Editing a helical minibinder against a bacterial TACO1/YebC-like protein

The surface covered by this binder combines acidic stretches of helix and loop with nonpolar patches on the strands and the last helix of the target, a bacterial TACO1/YebC-like second and third domain-containing protein. The binder has 75 residues and three helices. All structures and binding effects described here come from computation, not from measurement.

Target sequence: MTYEEITYEGYGPGGAAVLVEVMTDNKNRTVGEIRKVFSRHGGNMGESGCVGFLFEKKGHVVVDSSKVDEDKLMSIALDAGAEDMQREEGVFAVTSAPRDFEKVREAIVKAGIQPVSAEVTKLPKSTVKLEGKPAEQMLKLMEEMEEHDDVQHVYANFDIPEEIMAALTA

Starting binder: RRRRFLRRIRFYRRLFLILFLIYKKLGINDNTDDLISVVSPDAYDDLSEDEVEERMLSAVRELSRIIERHLRRRR

Predicted complex (target, then binder):
Amino acid sequence: MTYEEITYEGYGPGGAAVLVEVMTDNKNRTVGEIRKVFSRHGGNMGESGCVGFLFEKKGHVVVDSSKVDEDKLMSIALDAGAEDMQREEGVFAVTSAPRDFEKVREAIVKAGIQPVSAEVTKLPKSTVKLEGKPAEQMLKLMEEMEEHDDVQHVYANFDIPEEIMAALTA
Amino acid sequence: RRRRFLRRIRFYRRLFLILFLIYKKLGINDNTDDLISVVSPDAYDDLSEDEVEERMLSAVRELSRIIERHLRRRR
């Protein structure tokens, strides 16, 4: 029994990019199943390399900006090896190389700062705004991909307006 | 199995982060410290996988409702 790591690439509803990382012992079964999930929710599986260039693998830590001073967090994060810190409406986003993520995360937590999110992930270079049915379809696509037994990670570049997102997740 | 649990947790964390960014962008002044604690990467050593999943889903839904309530008031 041999497990293989494969990345599938495609487009969700509205043309949002989707990457699906799997680990499978039966790639013929897995590719068929993943293609069906794409098609079921208004998307299309593409060829290898079609959207991968839109993503960068990074350590990513998000902190509520009301909980910490900007200069203090910047000092802690950069001293621990972070590449960058950006202020984004109400939060600080700290990025690092994947190998430095744990060191950066630990430094932030040891300083008494609780992240909202902390993970190694693939960050999109651009986003696609989705509204209406495409937004609903996109969330269902993400959920079904995440639930698939062979899937390890799913990445996408959608952006859903506030009211629509809140209504879909209530 | 354990991989299914970890994947559903990742999905709920993704939803929570999206909603949290919206919540902050809208300037809502509710206290979310309890919700952040639930979705934090802190250990869940004393909870079953079902309990952790339920708490995360509840946190997502509560944050959604906070945002919806705020948007209704703005009208």
């Amino acid at each position: 029994m041999t497990y293989e790591e494969i990345t599938y690439e495609g487009y969700g509803p509205g043309g949002a990019a989707v990457l699906v990382e799997v680990m499978t012992d039966n790639k013929n079964r897995t590719v068929g199943e993943i293609r069906k999930v794409f098609s079921r929710h208004g998307g299309n599986m593409g060829e290898s390399g079609c959207v991968g260039f839109l993503f960068e693998k990074k350590g990513h830590v998000v902190v509520d900006s009301s909980k910490v001073d900007e200069d203090k967090l910047m000092s802690i994060a950069l001293d621990a090896g972070a590449e960058d810190m950006q202020r984004e409406e109400g939060v600080f986003a700290v990025t690092s190389a994947p190998r430095d993520f744990e060191k950066v995360r630990e430094a932030i937590v040891k300083a008494g700062i609780q992240p909202v999110s902390a993970e190694v992930t693939k960050l999109p270079k651009s986003t696609v705004k989705l509204e209406g049915k495409p937004a609903e379809q996109m969330l269902k696509l993400m959920e079904e991909m995440e639930e698939h037994d062979d899937v390890q990670h799913v990445y996408a570049n959608f952006d859903i307006p506030e009211e629509i997102m809140a209504a879909l997740t209530a | 199995r354990r991989r299914r649990f970890l994947r559903r947790i990742r999905f709920y964390r993704r939803l929570f982060l999206i909603l949290f960014l919206i919540y902050k962008k809208l300037g809502i002044n509710d206290n979310t410290d309890d919700l952040i604690s639930v979705v934090s990467p802190d250990a869940y050593d004393d909870l079953s996988e079902d309990e952790v999943e339920e708490r995360m889903l509840s946190a997502v839904r509560e944050l959604s409702r906070i945002i919806e309530r705020h948007l209704r008031r703005r009208r």

The binder's first helix supplies most of the interface. Its R7, R10, F11 and R14 face the target between M142 and V154. Farther along, its nonpolar side chains meet target V116 and M165, and its K24 and K25 pair with target D64 and E162, respectively. The second helix places I36 against target V116, and the third lies along target E163 to A170. This design is the current lead at the outset, and every edit refers to a binder position.

The first candidate, R7->K + R10->L, ranks lower than the current lead. Lysine at 7 still hydrogen bonds to the target backbone but loses arginine's salt bridge to target D149. Leucine at 10 has no side-chain donor, and the hydrogen bond to the backbone of target Q152 disappears. Arginine can donate in several directions at once, which probably suits this acidic region, although either edit could account for the drop.

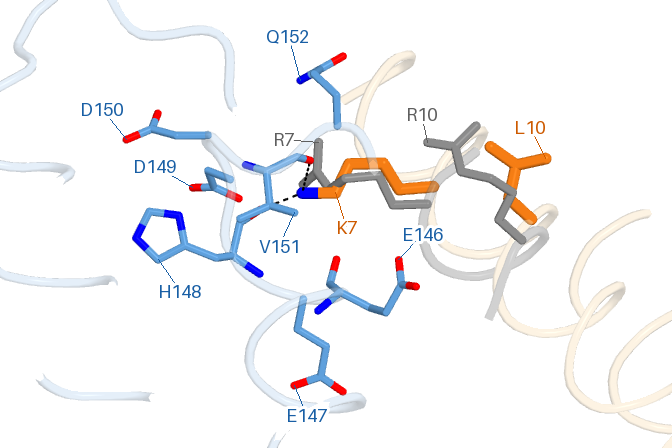
R7->K + R10->L beside target E146 to Q152, with old side chains in gray, new ones in orange and target residues in blue. Each close-up shows one of several predicted models, with close polar atoms joined by dashes; the text follows the consensus of the predictions, so the two can differ.

With L19->Q + L26->R, the predicted effect is strongly negative. In the first helix, glutamine exchanges leucine's packing against target M165 for hydrogen bonds to that residue's backbone and to target T169. Arginine at 26 turns a glancing contact with target E162 into a salt bridge. Meanwhile, binder R14, L15 and I18 lose packing against target M142, T169 and F158, respectively. The added polar bonds apparently do not repay the lost nonpolar contact.

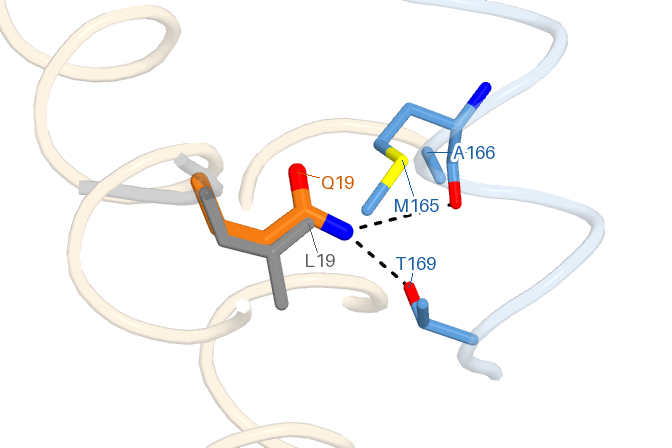
L19->Q with target M165, A166 and T169.

The candidate K24->Y + L71->N scores far below the current lead. Binder K24 ordinarily rests against target G90 and pairs with target D64, while L71, in the third helix, lies against target E163. The edited binder cannot be placed reliably, so its new contacts are unknown. Losing a complementary charge or a nonpolar surface could each contribute.

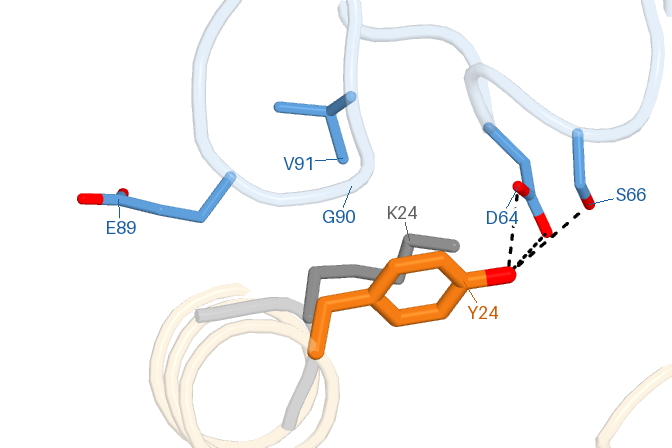
K24->Y with target D64, S66, E89, G90 and V91.

The pair K25->R + D33->Y is predicted to strengthen binding. Arginine preserves lysine's contact with target E89 and its salt bridge to target E162. Tyrosine, in the loop after the first helix, gives up aspartate's salt bridge to target K67 and finds no lasting partner. Elsewhere, binder R61 gains contact with target A170, while binder R7 and F20 lose some packing. These contacts do not clearly explain the gain. Both edits are carried forward in the new current lead.

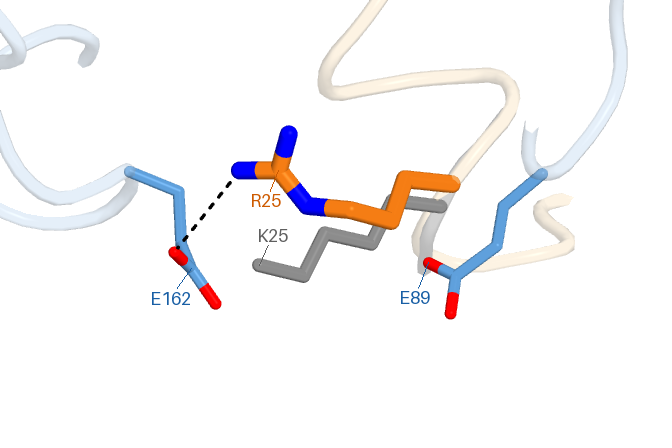
K25->R with target E89 and E162.

Next, L19->Y + K24->H ranks far lower. In the current lead, L19 only grazes target M165, A166 and T169, and K24 pairs with target D64. The candidate has no dependable bound arrangement to compare. Tyrosine may be too bulky at 19, and histidine, mostly uncharged at neutral pH, is probably a poor substitute for lysine beside an aspartate.

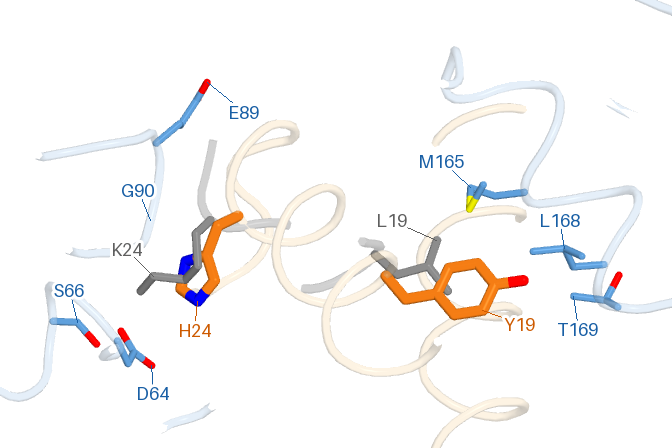
L19->Y + K24->H with target residues including D64, G90, M165 and T169.

For L17->Y + E68->L, the predicted effect is positive. Tyrosine in the first helix keeps the contact with target S117 and extends to target V116. Leucine in the third helix covers target A167 as well as A166, which glutamate already touches. Binder L19 and L35 gain packing against target A166 and V116, respectively, and binder R72 forms a salt bridge to target E163. Fuller coverage of the nonpolar patches is a plausible cause, though neither edit is tested alone. This candidate becomes the current lead.

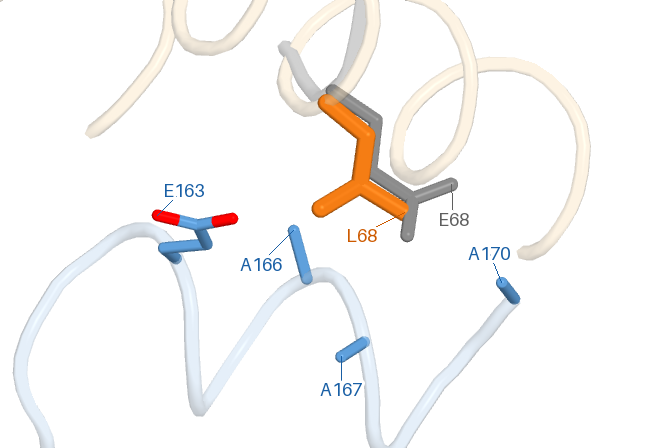
E68->L with target E163, A166, A167 and A170.

The candidate D34->E + L68->K scores below the current lead. Loop position 34 makes no persistent target contact with either acid. Lysine at 68 retains target A166 but lets go of A167, and the contacts just gained by binder L19, L35 and R72 disappear, although others form. This suggests that the target's adjacent alanines are better served by leucine than by a charged side chain.

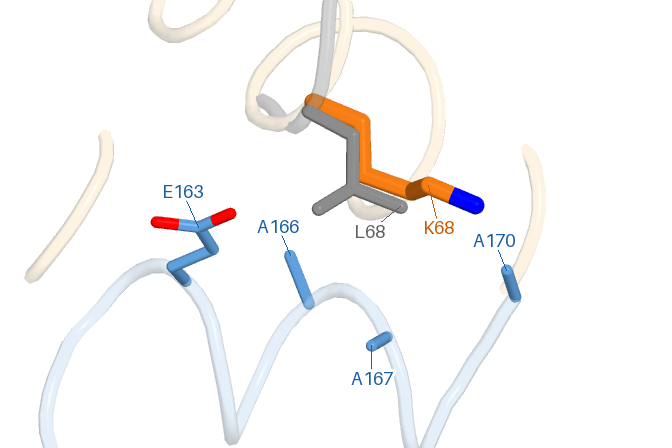
L68->K with target E163, A166, A167 and A170.

Introducing I36->S + L68->S is predicted to weaken binding. Serine at 36 loses isoleucine's packing against target Q114 and V116. Serine at 68 merely brushes target A166, where leucine covers both alanines. A small polar side chain seems unable to cover these surfaces, but the cost cannot be divided between the two sites.

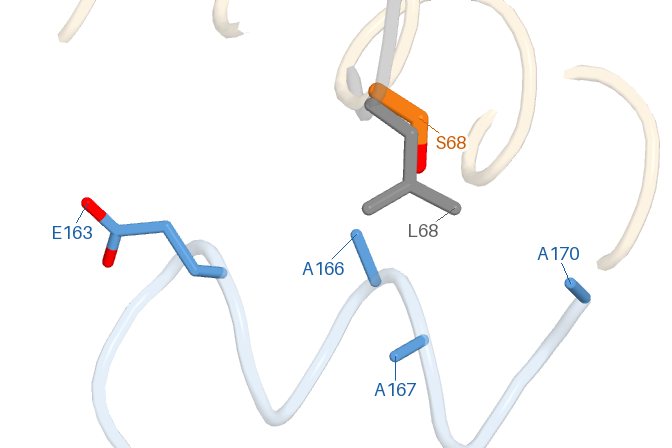
L68->S with target E163, A166, A167 and A170.

The neighboring first-helix edits F20->W + L21->A give a candidate that ranks lower. Tryptophan adds target D64 and V91 to phenylalanine's contact with target V116. Alanine removes a faint contact with target V91, and binder Y17 comes away from target S117. The cause is unclear from these contacts, but a larger ring that touches more of the target does not guarantee a higher rank.

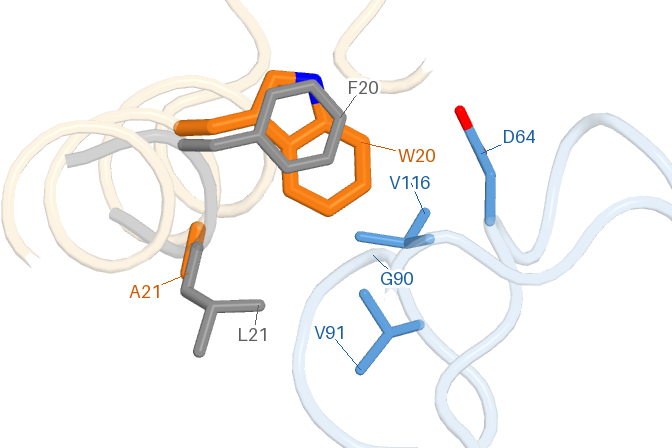
F20->W + L21->A with target D64, G90, V91 and V116.

The predicted effect of I18->P + D34->W is strongly negative. Proline retains little of isoleucine's packing against target M165, and tryptophan at 34, like aspartate, has no stable partner. Binder R10 and R14 also lose contacts. Proline lacks the backbone hydrogen needed for helical hydrogen bonding, so a disturbed first helix is a reasonable inference.

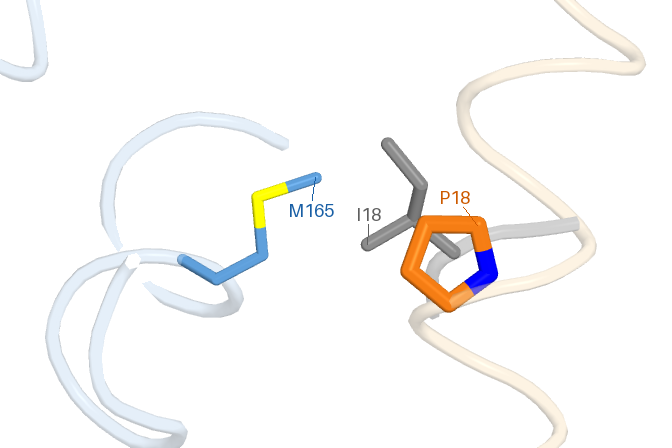
I18->P with target M165.

With R7->K + S64->M, the binder scores far below the current lead. Lysine again lacks the salt bridge to target D149. In the third helix, binder S64 sits against target A166 and A170 and hydrogen bonds to both the backbone and side chain of target T169. Methionine loses these contacts and lies against target M165 instead. The binder shifts on the target, and its R10 loses hydrogen bonds to the backbone of target E146 and V151. The longer side chain may not fit where serine sits.

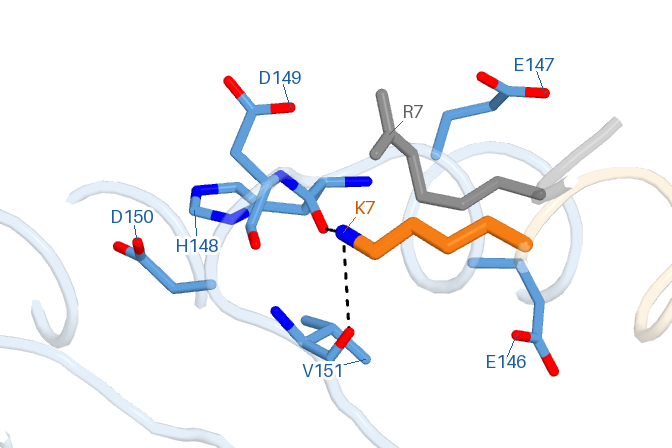
R7->K with target E146 to V151.

The candidate I22->L + R25->W ranks far lower. In the current lead, I22 lies against target E162 and M165, and R25 touches target E89 while pairing with E162. No trustworthy placement emerges for the edited binder. Replacing a positive charge with a bulky ring between two acids is a likely problem, but the altered branching at 22 may also matter.

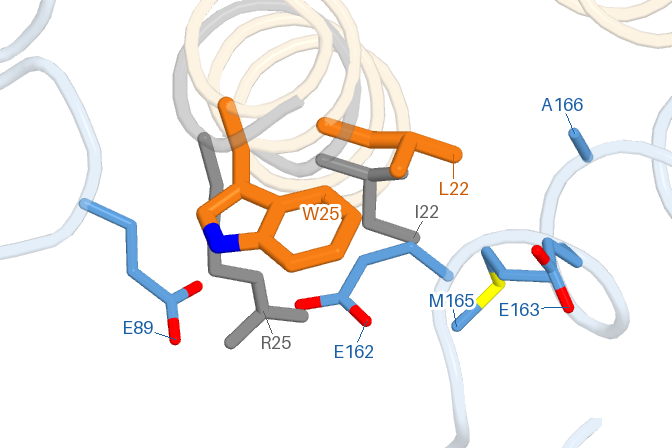
I22->L + R25->W with target E89, E162, E163, M165 and A166.

After R3->K + L71->I, the ranking is essentially unchanged. Neither residue at position 3 engages the target consistently, and isoleucine at 71 meets target E162 and E163 just as leucine does. Binder L35 loses contact with target V116 at no evident net cost. These conservative edits appear tolerated, but they are not carried forward.

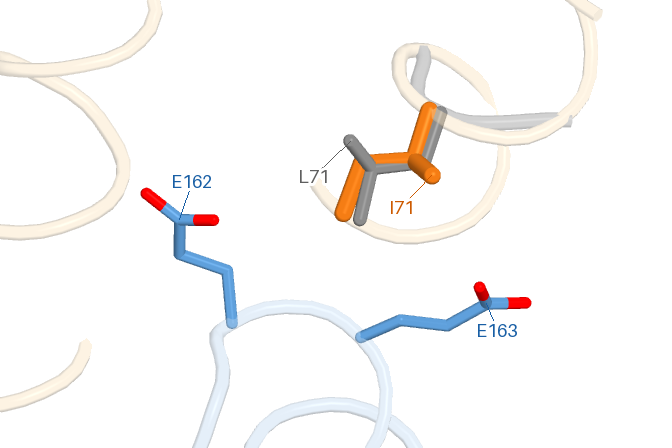
L71->I with target E162 and E163.

Together, L19->A + R75->W are predicted to weaken binding greatly. Alanine touches target M165 in place of A166, and tryptophan at the binder's end removes a salt bridge to target E163. Packing also rearranges elsewhere, with gains at binder Y17, I18 and F20 and losses at L15, L35 and R61. Polar, larger and smaller replacements at 19 have now all accompanied large drops. Leucine's size and nonpolar character may therefore matter, although each replacement comes with a second edit.

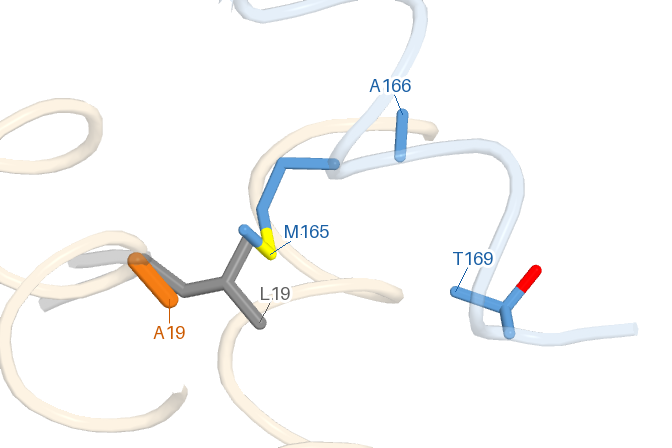
L19->A with target M165, A166 and T169.

For L26->N + S64->M, the predicted effect is strongly negative. Asparagine hydrogen bonds to target E162, which leucine only skims. Methionine trades serine's hydrogen bonds to target T169 for packing against target M165 and L168. The binder moves again, and its R7 and R10 lose hydrogen bonds to the target backbone. Both candidates containing S64->M show a shift, which points to that edit as the likely common cause.

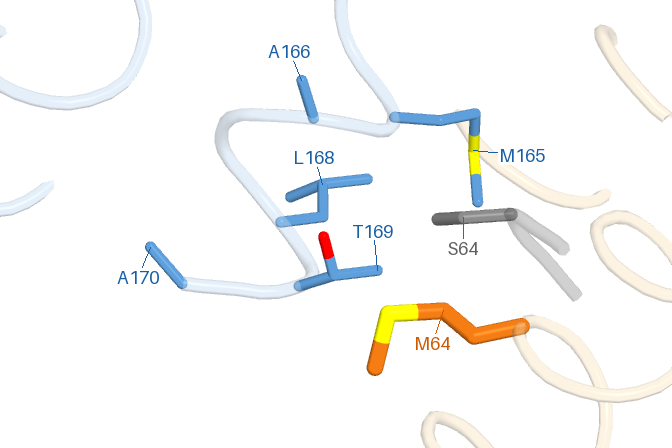
S64->M with target M165, A166, L168, T169 and A170.

The candidate I22->V + L68->Q scores far below the current lead. The shorter valine keeps target E162 but no longer reaches M165, and glutamine keeps target A166 but loses A167. Binder L19 also loses target A166. Both edits thin the packing along the target's last helix, which may explain the size of the drop.

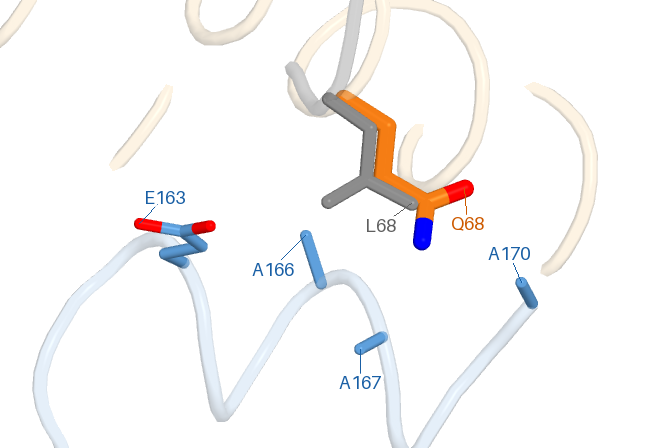
L68->Q with target E163, A166, A167 and A170.

The best design overall carries L17->Y + K25->R + D33->Y + E68->L. It ranks far higher than the starting binder, and its interface is predicted with confidence.

Final binder: RRRRFLRRIRFYRRLFYILFLIYKRLGINDNTYDLISVVSPDAYDDLSEDEVEERMLSAVRELSRIILRHLRRRR

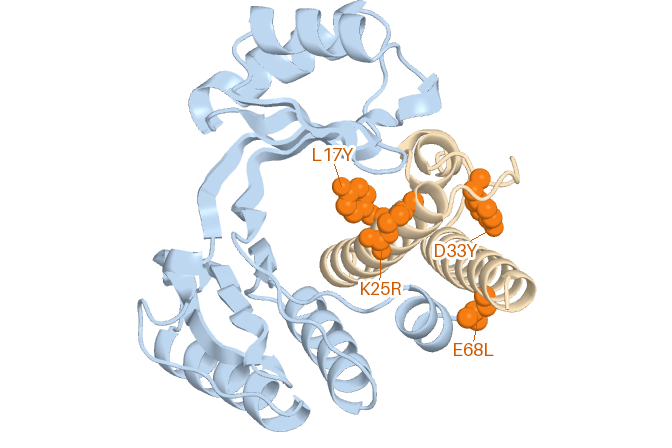
The final complex, with the target in pale blue, the binder in pale orange and the side chains that differ from the start as orange spheres.

Against this target, the predictions favor positive side chains facing the acidic sites. These are binder arginines at 7 and 10 beside target E146 to Q152, lysine at 24 beside target D64, and arginine at 25 beside target E162. They also favor well-fitted nonpolar packing, with binder I18, L19, I22 and L68 over target M165 to A167, and binder Y17, F20 and I36 around target V116. Binder position 64 appears to need a small hydrogen-bonding side chain such as serine next to target T169, while 71 accepts leucine or isoleucine.

Because the edits come in pairs, each single-position preference remains an inference. Within that limit, the predictions argue against removing the positive charges, shrinking the nonpolar side chains or making them polar, adding bulk at binder 19 or 64, and placing proline within the first helix.